Substitutions in an antibody Fv designed against a pyruvate dehydrogenase acetyltransferase

The starting design is a 237-residue antibody Fv, modelled against a set of strands and adjoining loops on its target. The target sequence comes from the dihydrolipoyllysine-residue acetyltransferase component of the pyruvate dehydrogenase complex of Actinomycetota. Every structure and binding outcome here comes from computation rather than experiment.

Target sequence: MSVEVLFPSLSRTEPDAEGVVVTWFVGEGDFVTQNQLIAEVQVDKLDAEVLAPMAGTLRIVTNEGEVARQSSVVAYIDEARQVNL

Starting design: VH: EVQLVQSGAEVKKPGASVKVSCKASGYDFTRYMMHWVRQAPGQGLEWIGGIVALVDFTKYRQKFQGRVTMTADTSTSTVYMELSSLRSEDTAVYYCARPPPSPDPDYKPPWLDVWGQGTLVTVSS VL: DVQVTQSPSSLSASVGDRVTITCRSSQSLPRIFVGNKLSWYLHKPGKAPQLLIYEASNRASGVPDRFSGSGSGTDFTLTISSLQPEDFATYYCMQSLRLPYTFGQGTKVEIK

Structure prediction before any mutation:
């Protein structure tokens, strides 16, 4: 099961404004926990933190310095990759 | 046709600064990182940093932090790389390069398909 | 930072030889959604670097099919199946998993 990690919606007046992923604090394939700080993003000089919506293994779609739309997918979290046996 | 055209060769003394330009044509350069890469004589390729003009984002390799500044002029479609406090080991050919554009919002190509012709910067006393 | 290491640093070969260059990454370069974050470049003195291979195994436009790339995870290979006179150059791998991007130290392919 994969859960989407979205670029947050920071600008109500310009919902189509594009931003950038400033920093990933975690890497591809890292295990993350729910509400863990995983990235920082920017739109129109507004900064926001991205928290993991659930625990699992991170798969990055949008790298640091890449332009992305608000509400676009910047990563996935894969719960099925973590086997608890 | 996509092209990156760089400014001409420079000769500088130690302690000076150099500003190399890279004029982009044939695509919307502001949406993609413009990368800068150099090669010193007898050395390999070395990534210096990059700039995304649309969102005013820069990232520099740590060894250049504090000595490099990248800027863009969207009205002339030109990116600049300025390197200060020049040393003899900064003698190199400096290249700008860009990744291919992608219409897929979920896939960003992270390779450098178009390169400028290179700018030789010579630092000598 | 992610490091990449090439082997060998140089080699001598004749026209028609099969050439193999390896690149090893300090971290896995995943291939699931975005492909392997490894690319190969050819560089000749006085010329700009030229992209040969992207996502570890895809040839860039206009690159002859004697060039092939393979590998995943941490270990990658560039192969030239039959070396031509224009292939004497220095070859670099580059990781693009995360900034700063880093190049291998290069492999110089020389005429025997």

HC and LC mark the binder's heavy and light chains, and numbering runs sequentially along each chain rather than following an antibody scheme.

CDR-H2 supplies a hydrophobic group: HC L54 rests on target V67, HC V55 on G19 and V20, and HC F57 on V20, V22 and G65. HC R31 and HC K59 form salt bridges with target E18 and E64, while HC P105 and HC K108 in CDR-H3 lie against target R69 and E66. In CDR-L1, LC I32 and LC F33 meet target R59. In CDR-L3, LC R98 hydrogen bonds to the backbone of target W24, and LC L99 leans on target E64. Each step makes one substitution in the template, meaning the best design so far, and is judged against it.

Step 1 is P to K at LC position 30, which is predicted to benefit binding. This CDR-L1 residue only grazes target E28, whether it is proline or lysine. The gains come elsewhere: LC I32 and LC S96 make backbone hydrogen bonds to target E28 and N63, and LC R98 settles against target E64. Proline restricts the backbone, so replacing it may let the loop seat more comfortably. This variant becomes the template.

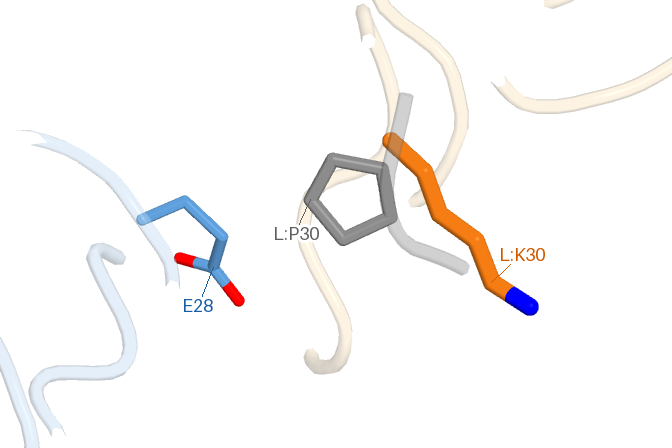
P to K at LC position 30 beside target E28, with the old side chain gray, the new one orange and target residues blue. Dashes in these pictures mark polar contacts in a single prediction; a bond that most other predictions lack is treated as absent in the text.

Step 2, L to H at LC position 99, brings a large loss in predicted affinity. The leucine lies against target E64 and also makes a backbone hydrogen bond to it. With histidine, the complex cannot be modelled reliably, so there are no new contacts to inspect. A rigid, polar ring may fit poorly where an aliphatic side chain sat. Leucine stays.

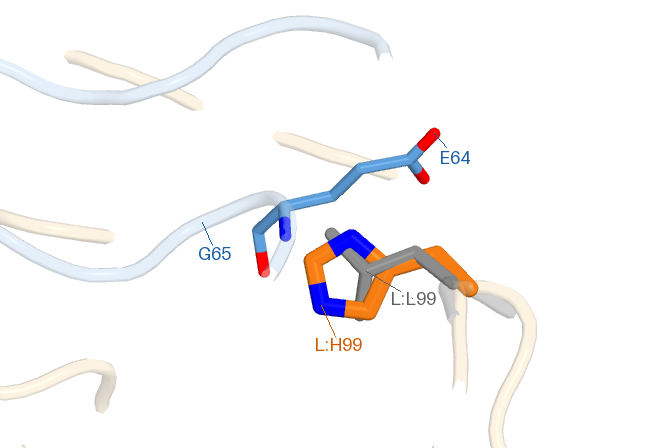
L to H at LC position 99, with target E64 and G65.

Step 3 is F to K at LC position 33, and this mutant is expected to bind less avidly than the template. The phenylalanine ring rests on target R59 and Y76. Lysine gives up that packing and puts a positive charge near the positive R59, a likely source of repulsion. LC R31 gains a salt bridge to target E28, but LC R98 loses its packing against target E64. The template is unchanged.

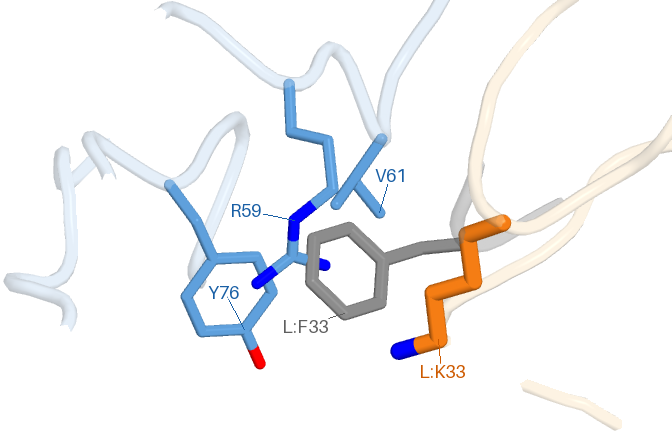
F to K at LC position 33, with target R59, V61 and Y76.

Step 4, V to I at HC position 52, is computed to be unfavorable. This CDR-H2 valine only brushes target G65 and V67. The larger isoleucine packs against V67, and HC D56 picks up target K45. However, HC F57 loses its contact with target G65, and LC S96 its hydrogen bond to target N63. The extra bulk seems to buy local contact at the expense of the wider fit, and it is not kept.

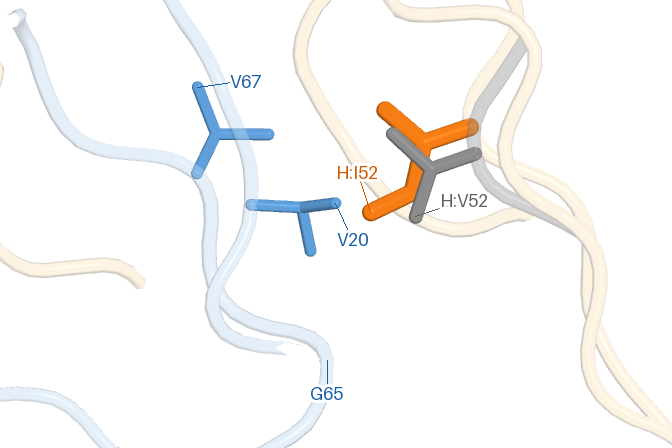
V to I at HC position 52, with target V20, G65 and V67.

In step 5, with I to V at LC position 32, predicted binding holds steady. Both residues make the backbone hydrogen bond to target E28 and lie against target R59. Isoleucine's additional carbon apparently contributes little to either interaction. With no advantage to valine, the template stays as it is.

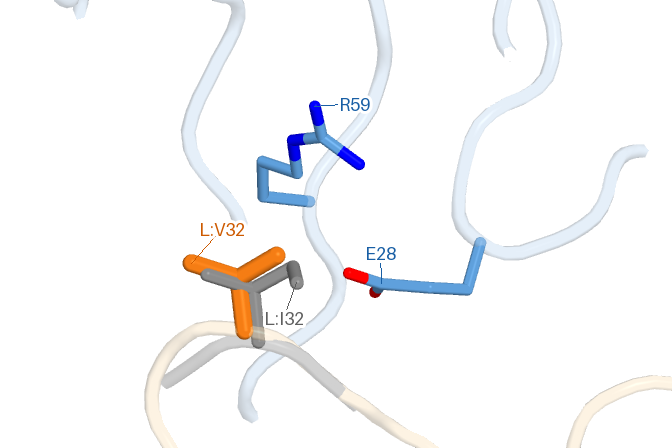
I to V at LC position 32, with target E28 and R59.

Step 6, R to Y at HC position 31, yields a looser binder in the model. The CDR-H1 arginine forms a salt bridge with target E18. Tyrosine hydrogen bonds to that glutamate and packs against both it and target V67. It touches more of the target, but the neutral ring probably cannot make up for the lost charge pairing. Arginine is retained.

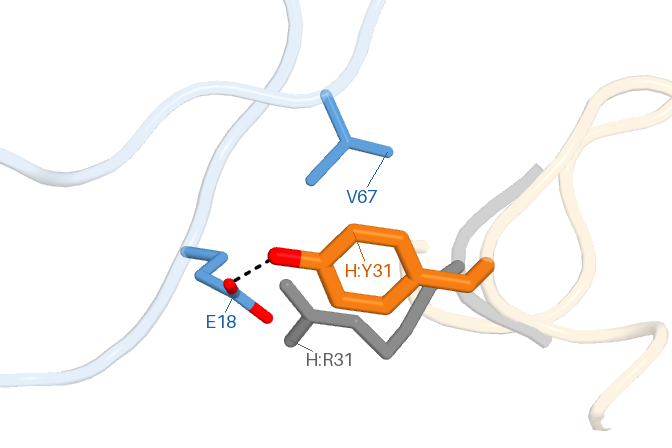
R to Y at HC position 31, with target E18 and V67.

Step 7 is P to D at HC position 105, which is predicted to be very harmful to binding. The proline sits against target R69, so an aspartate might look like a natural partner, yet the variant has no dependable bound arrangement. Neighbouring HC D106 already pairs with R69 in the template. A second acid may be redundant there, and removing proline may also unsettle CDR-H3. The substitution is dropped.

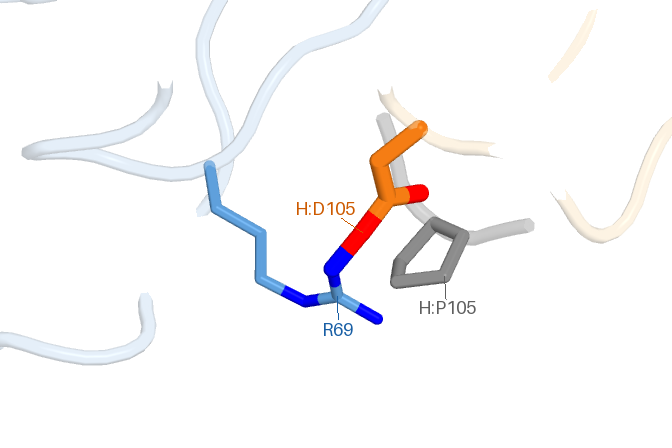
P to D at HC position 105, with target R69.

Step 8, R to K at LC position 31, gives a loss in predicted affinity. The arginine lies along target E28 and I60 and hydrogen bonds to N63. Lysine keeps these contacts and adds a hydrogen bond to the I60 backbone, but the binder shifts on the target. HC K59 gains a salt bridge with target E64, while HC D106 loses its bridge to R69, LC S96 its bond to N63 and LC R98 its packing on E64. Positive charge alone appears insufficient to preserve the fit, and arginine stays.

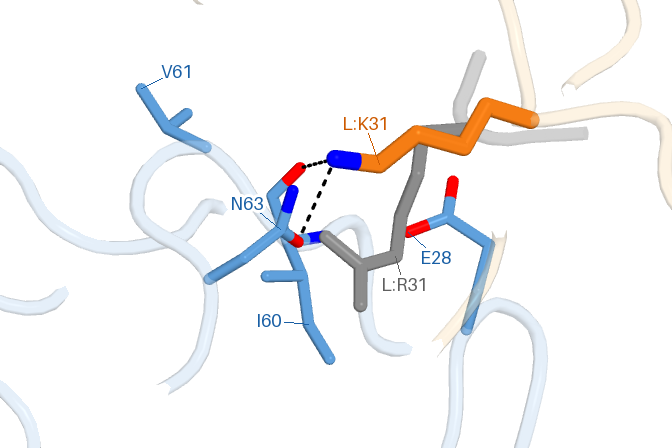
R to K at LC position 31, with target E28, I60, V61 and N63.

Step 9 is V to T at HC position 52, and this mutant is expected to bind more avidly than the template. Threonine is about the size of valine, but its hydroxyl turns a marginal contact into a hydrogen bond with the backbone of target G65. HC V55 also reaches target V67, and HC K59 and LC R31 form salt bridges with target E64 and E28. In exchange, HC L54 leaves target E18, and the backbone hydrogen bonds from HC V55 to target Q42 and LC S96 to target N63 disappear. Taken with the isoleucine result, this suggests that the site rewards a small polar group over added bulk. Threonine is carried forward.

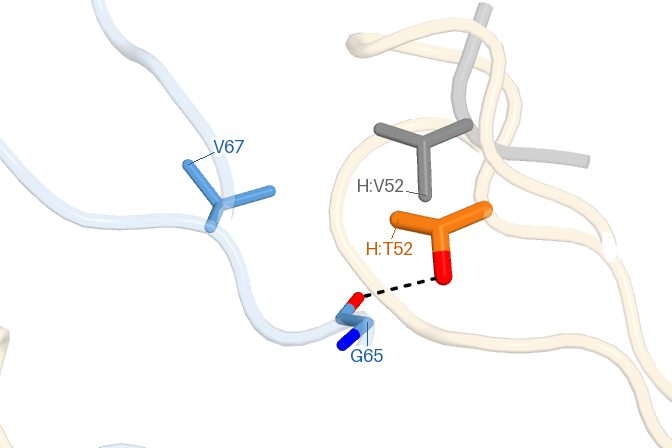
V to T at HC position 52, with target G65 and V67.

Step 10, K to L at LC position 37, has essentially no computed effect. The CDR-L1 lysine has no consistent target contact, and leucine only skims target N63. Elsewhere, HC L54 regains target E18, HC V55 trades packing on target G19 and V67 for Q42, and HC D106 hydrogen bonds to the backbone of target R69. HC K59 loses its bridge to target E64. These changes may simply cancel, and the template keeps lysine.

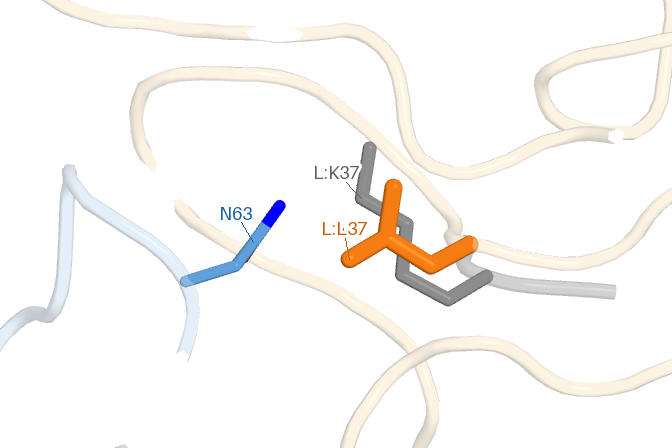
K to L at LC position 37, with target N63.

In step 11, with F to R at HC position 57, modelled binding weakens sharply. Phenylalanine covers target V20, V22 and G65, whereas the arginine variant cannot be placed on the target with confidence. Two valines and a glycine offer no charged partner, so burying arginine there is probably costly. The substitution is rejected.

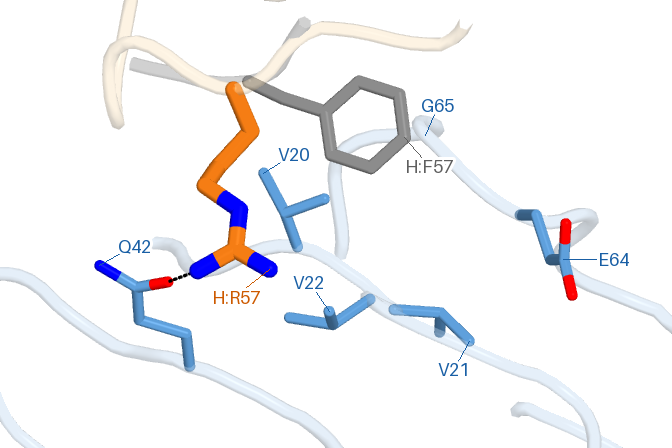
F to R at HC position 57, with target residues including V20, V22 and G65.

Step 12, R to F at LC position 31, is predicted to yield a much looser binder. In this template the arginine makes a salt bridge with target E28 and hydrogen bonds to N63 and the I60 backbone. Phenylalanine preserves the packing on E28 and I60 but none of those polar interactions, and HC P105 also loses target R69. Together with the lysine variant, this points to a need for arginine's reach and hydrogen-bonding geometry as well as its charge. The template stands.

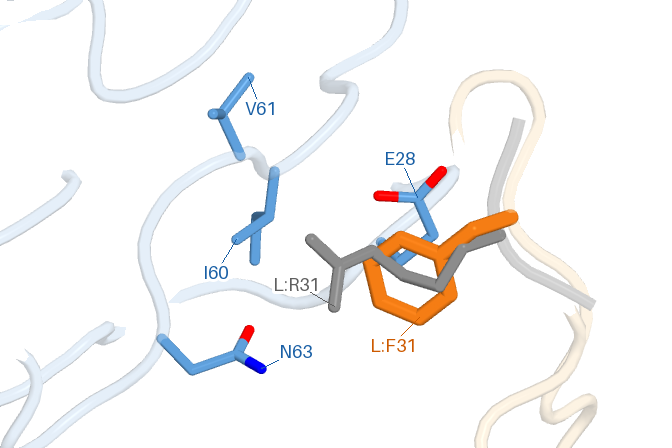
R to F at LC position 31, with target E28, I60, V61 and N63.

Step 13 is I to H at LC position 32, which is beneficial for predicted binding. Like isoleucine and valine, histidine makes the backbone hydrogen bond to target E28 and rests on target R59. The only other change is the loss of the salt bridge between HC K59 and target E64, so the contacts do not explain the gain. A flat ring might suit the arginine better than a branched side chain does, but that is conjecture. Histidine joins the template.

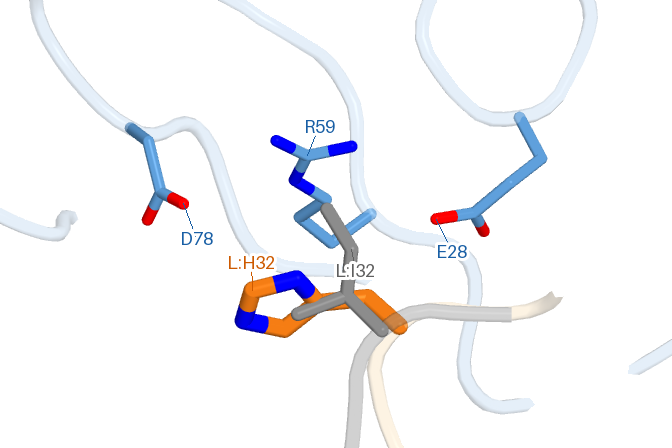
I to H at LC position 32, with target E28, R59 and D78.

Step 14, F to N at HC position 57, causes a steep loss in predicted affinity. The ring that covered target V20, V22 and G65 is gone, and no trustworthy model of the complex emerges. Asparagine is neutral, so charge cannot be the whole explanation for this position's sensitivity. More likely, both arginine and asparagine lack the broad nonpolar face that this patch needs. Phenylalanine remains.

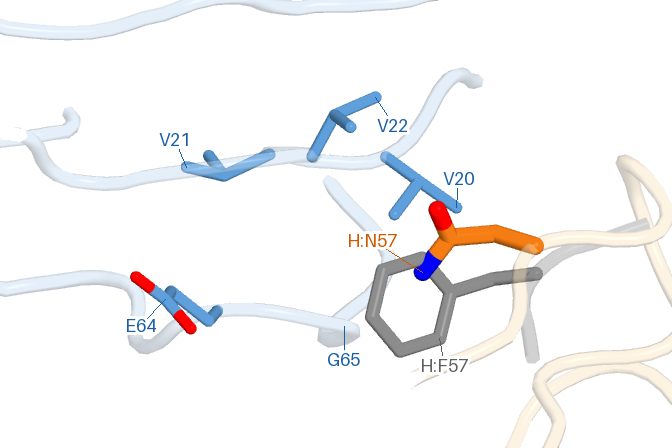
F to N at HC position 57, with target V20, V21, V22, E64 and G65.

Step 15 applies K to L at LC position 37 to the current template, and the mutant is expected to bind more avidly. Neither residue holds a steady contact with the target, but HC V55 recovers its backbone hydrogen bond to target Q42. The effect is presumably indirect, perhaps through the shape of CDR-L1. The same substitution was neutral before histidine arrived at LC position 32, so its value may depend on the rest of the loop. This time leucine is carried forward.

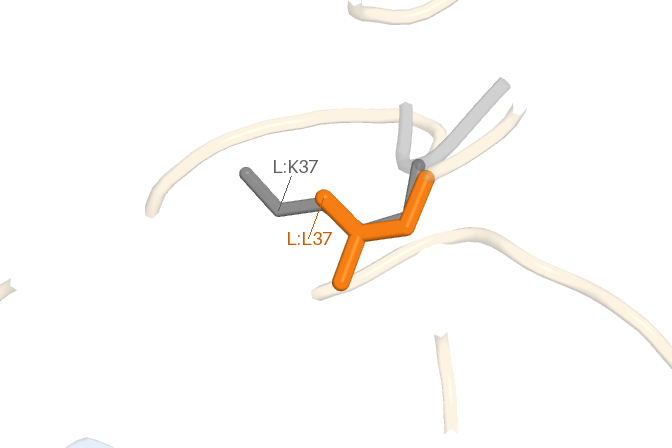
K to L at LC position 37, with no target residue near enough to be drawn.

Step 16, F to Y at HC position 57, has no appreciable effect on predicted binding. Tyrosine covers the same target V20, V22 and G65 and adds a hydrogen bond to the V22 backbone, while HC V55 loses its bond to target Q42. That looks like an even trade, and it supports the idea that the aromatic ring is what matters here. The template keeps phenylalanine.

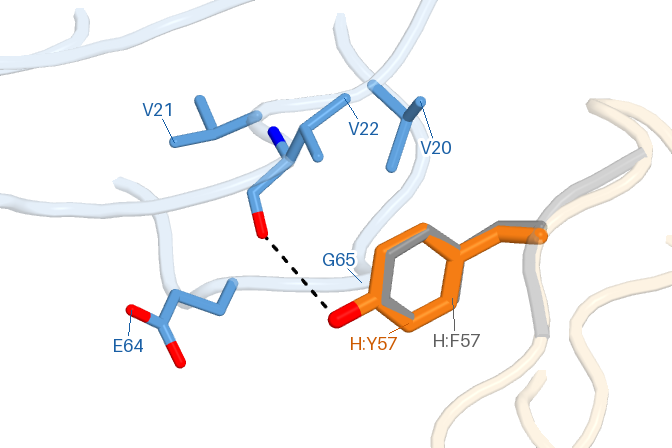
F to Y at HC position 57, with target V20, V21, V22, E64 and G65.

In step 17, with L to I at HC position 54, computed binding stays about level. Leucine packs against target V67, whereas isoleucine, which branches closer to the backbone, only grazes V67 and E18. Neighbouring HC V55 gains packing on target E18, which may compensate. Leucine is retained.

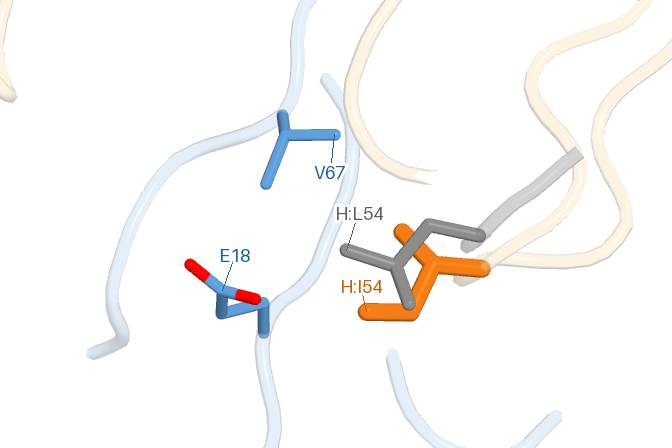
L to I at HC position 54, with target E18 and V67.

The best design overall is the one from step 15. It carries V to T at HC position 52, P to K at LC position 30, I to H at LC position 32 and K to L at LC position 37. It is predicted to bind far better than the starting design, and its interface is modelled with confidence.

Final design: VH: EVQLVQSGAEVKKPGASVKVSCKASGYDFTRYMMHWVRQAPGQGLEWIGGITALVDFTKYRQKFQGRVTMTADTSTSTVYMELSSLRSEDTAVYYCARPPPSPDPDYKPPWLDVWGQGTLVTVSS VL: DVQVTQSPSSLSASVGDRVTITCRSSQSLKRHFVGNLLSWYLHKPGKAPQLLIYEASNRASGVPDRFSGSGSGTDFTLTISSLQPEDFATYYCMQSLRLPYTFGQGTKVEIK

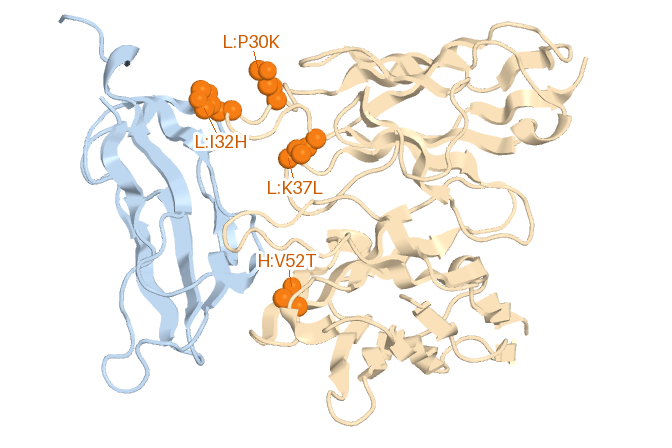
The whole final complex, with the target pale blue, the binder pale orange and the side chains that differ from the start as orange spheres.

Against this target, the predictions favor two aromatic anchors. HC position 57 takes phenylalanine or tyrosine over target V20, V22 and G65, and LC F33 covers target R59, V61 and Y76. Aliphatic residues support them, with leucine or isoleucine at HC position 54 and HC V55 near target V67, and LC L99 against target E64.

Around that packing, the predictions favor closely matched polar partners. LC R31 engages target E28, N63 and the backbone of I60 and V61, HC R31 pairs with target E18, and the small hydroxyl side chain of HC T52 reaches the target G65 backbone. The final model also pairs HC D106 with target R69 and LC R98 with target E64, though neither binder position was varied. In CDR-L1, histidine is preferred at position 32, along with lysine at 30 and, in that setting, leucine at 37, the latter two apparently acting indirectly.

The predictions argue against nonaromatic polar residues at HC position 57, a positive charge facing target R59, replacing the arginine at position 31 of either chain, and added bulk at HC position 52. They also strongly disfavor histidine in place of LC L99 and aspartate in place of HC P105, even though the latter sits beside a target arginine.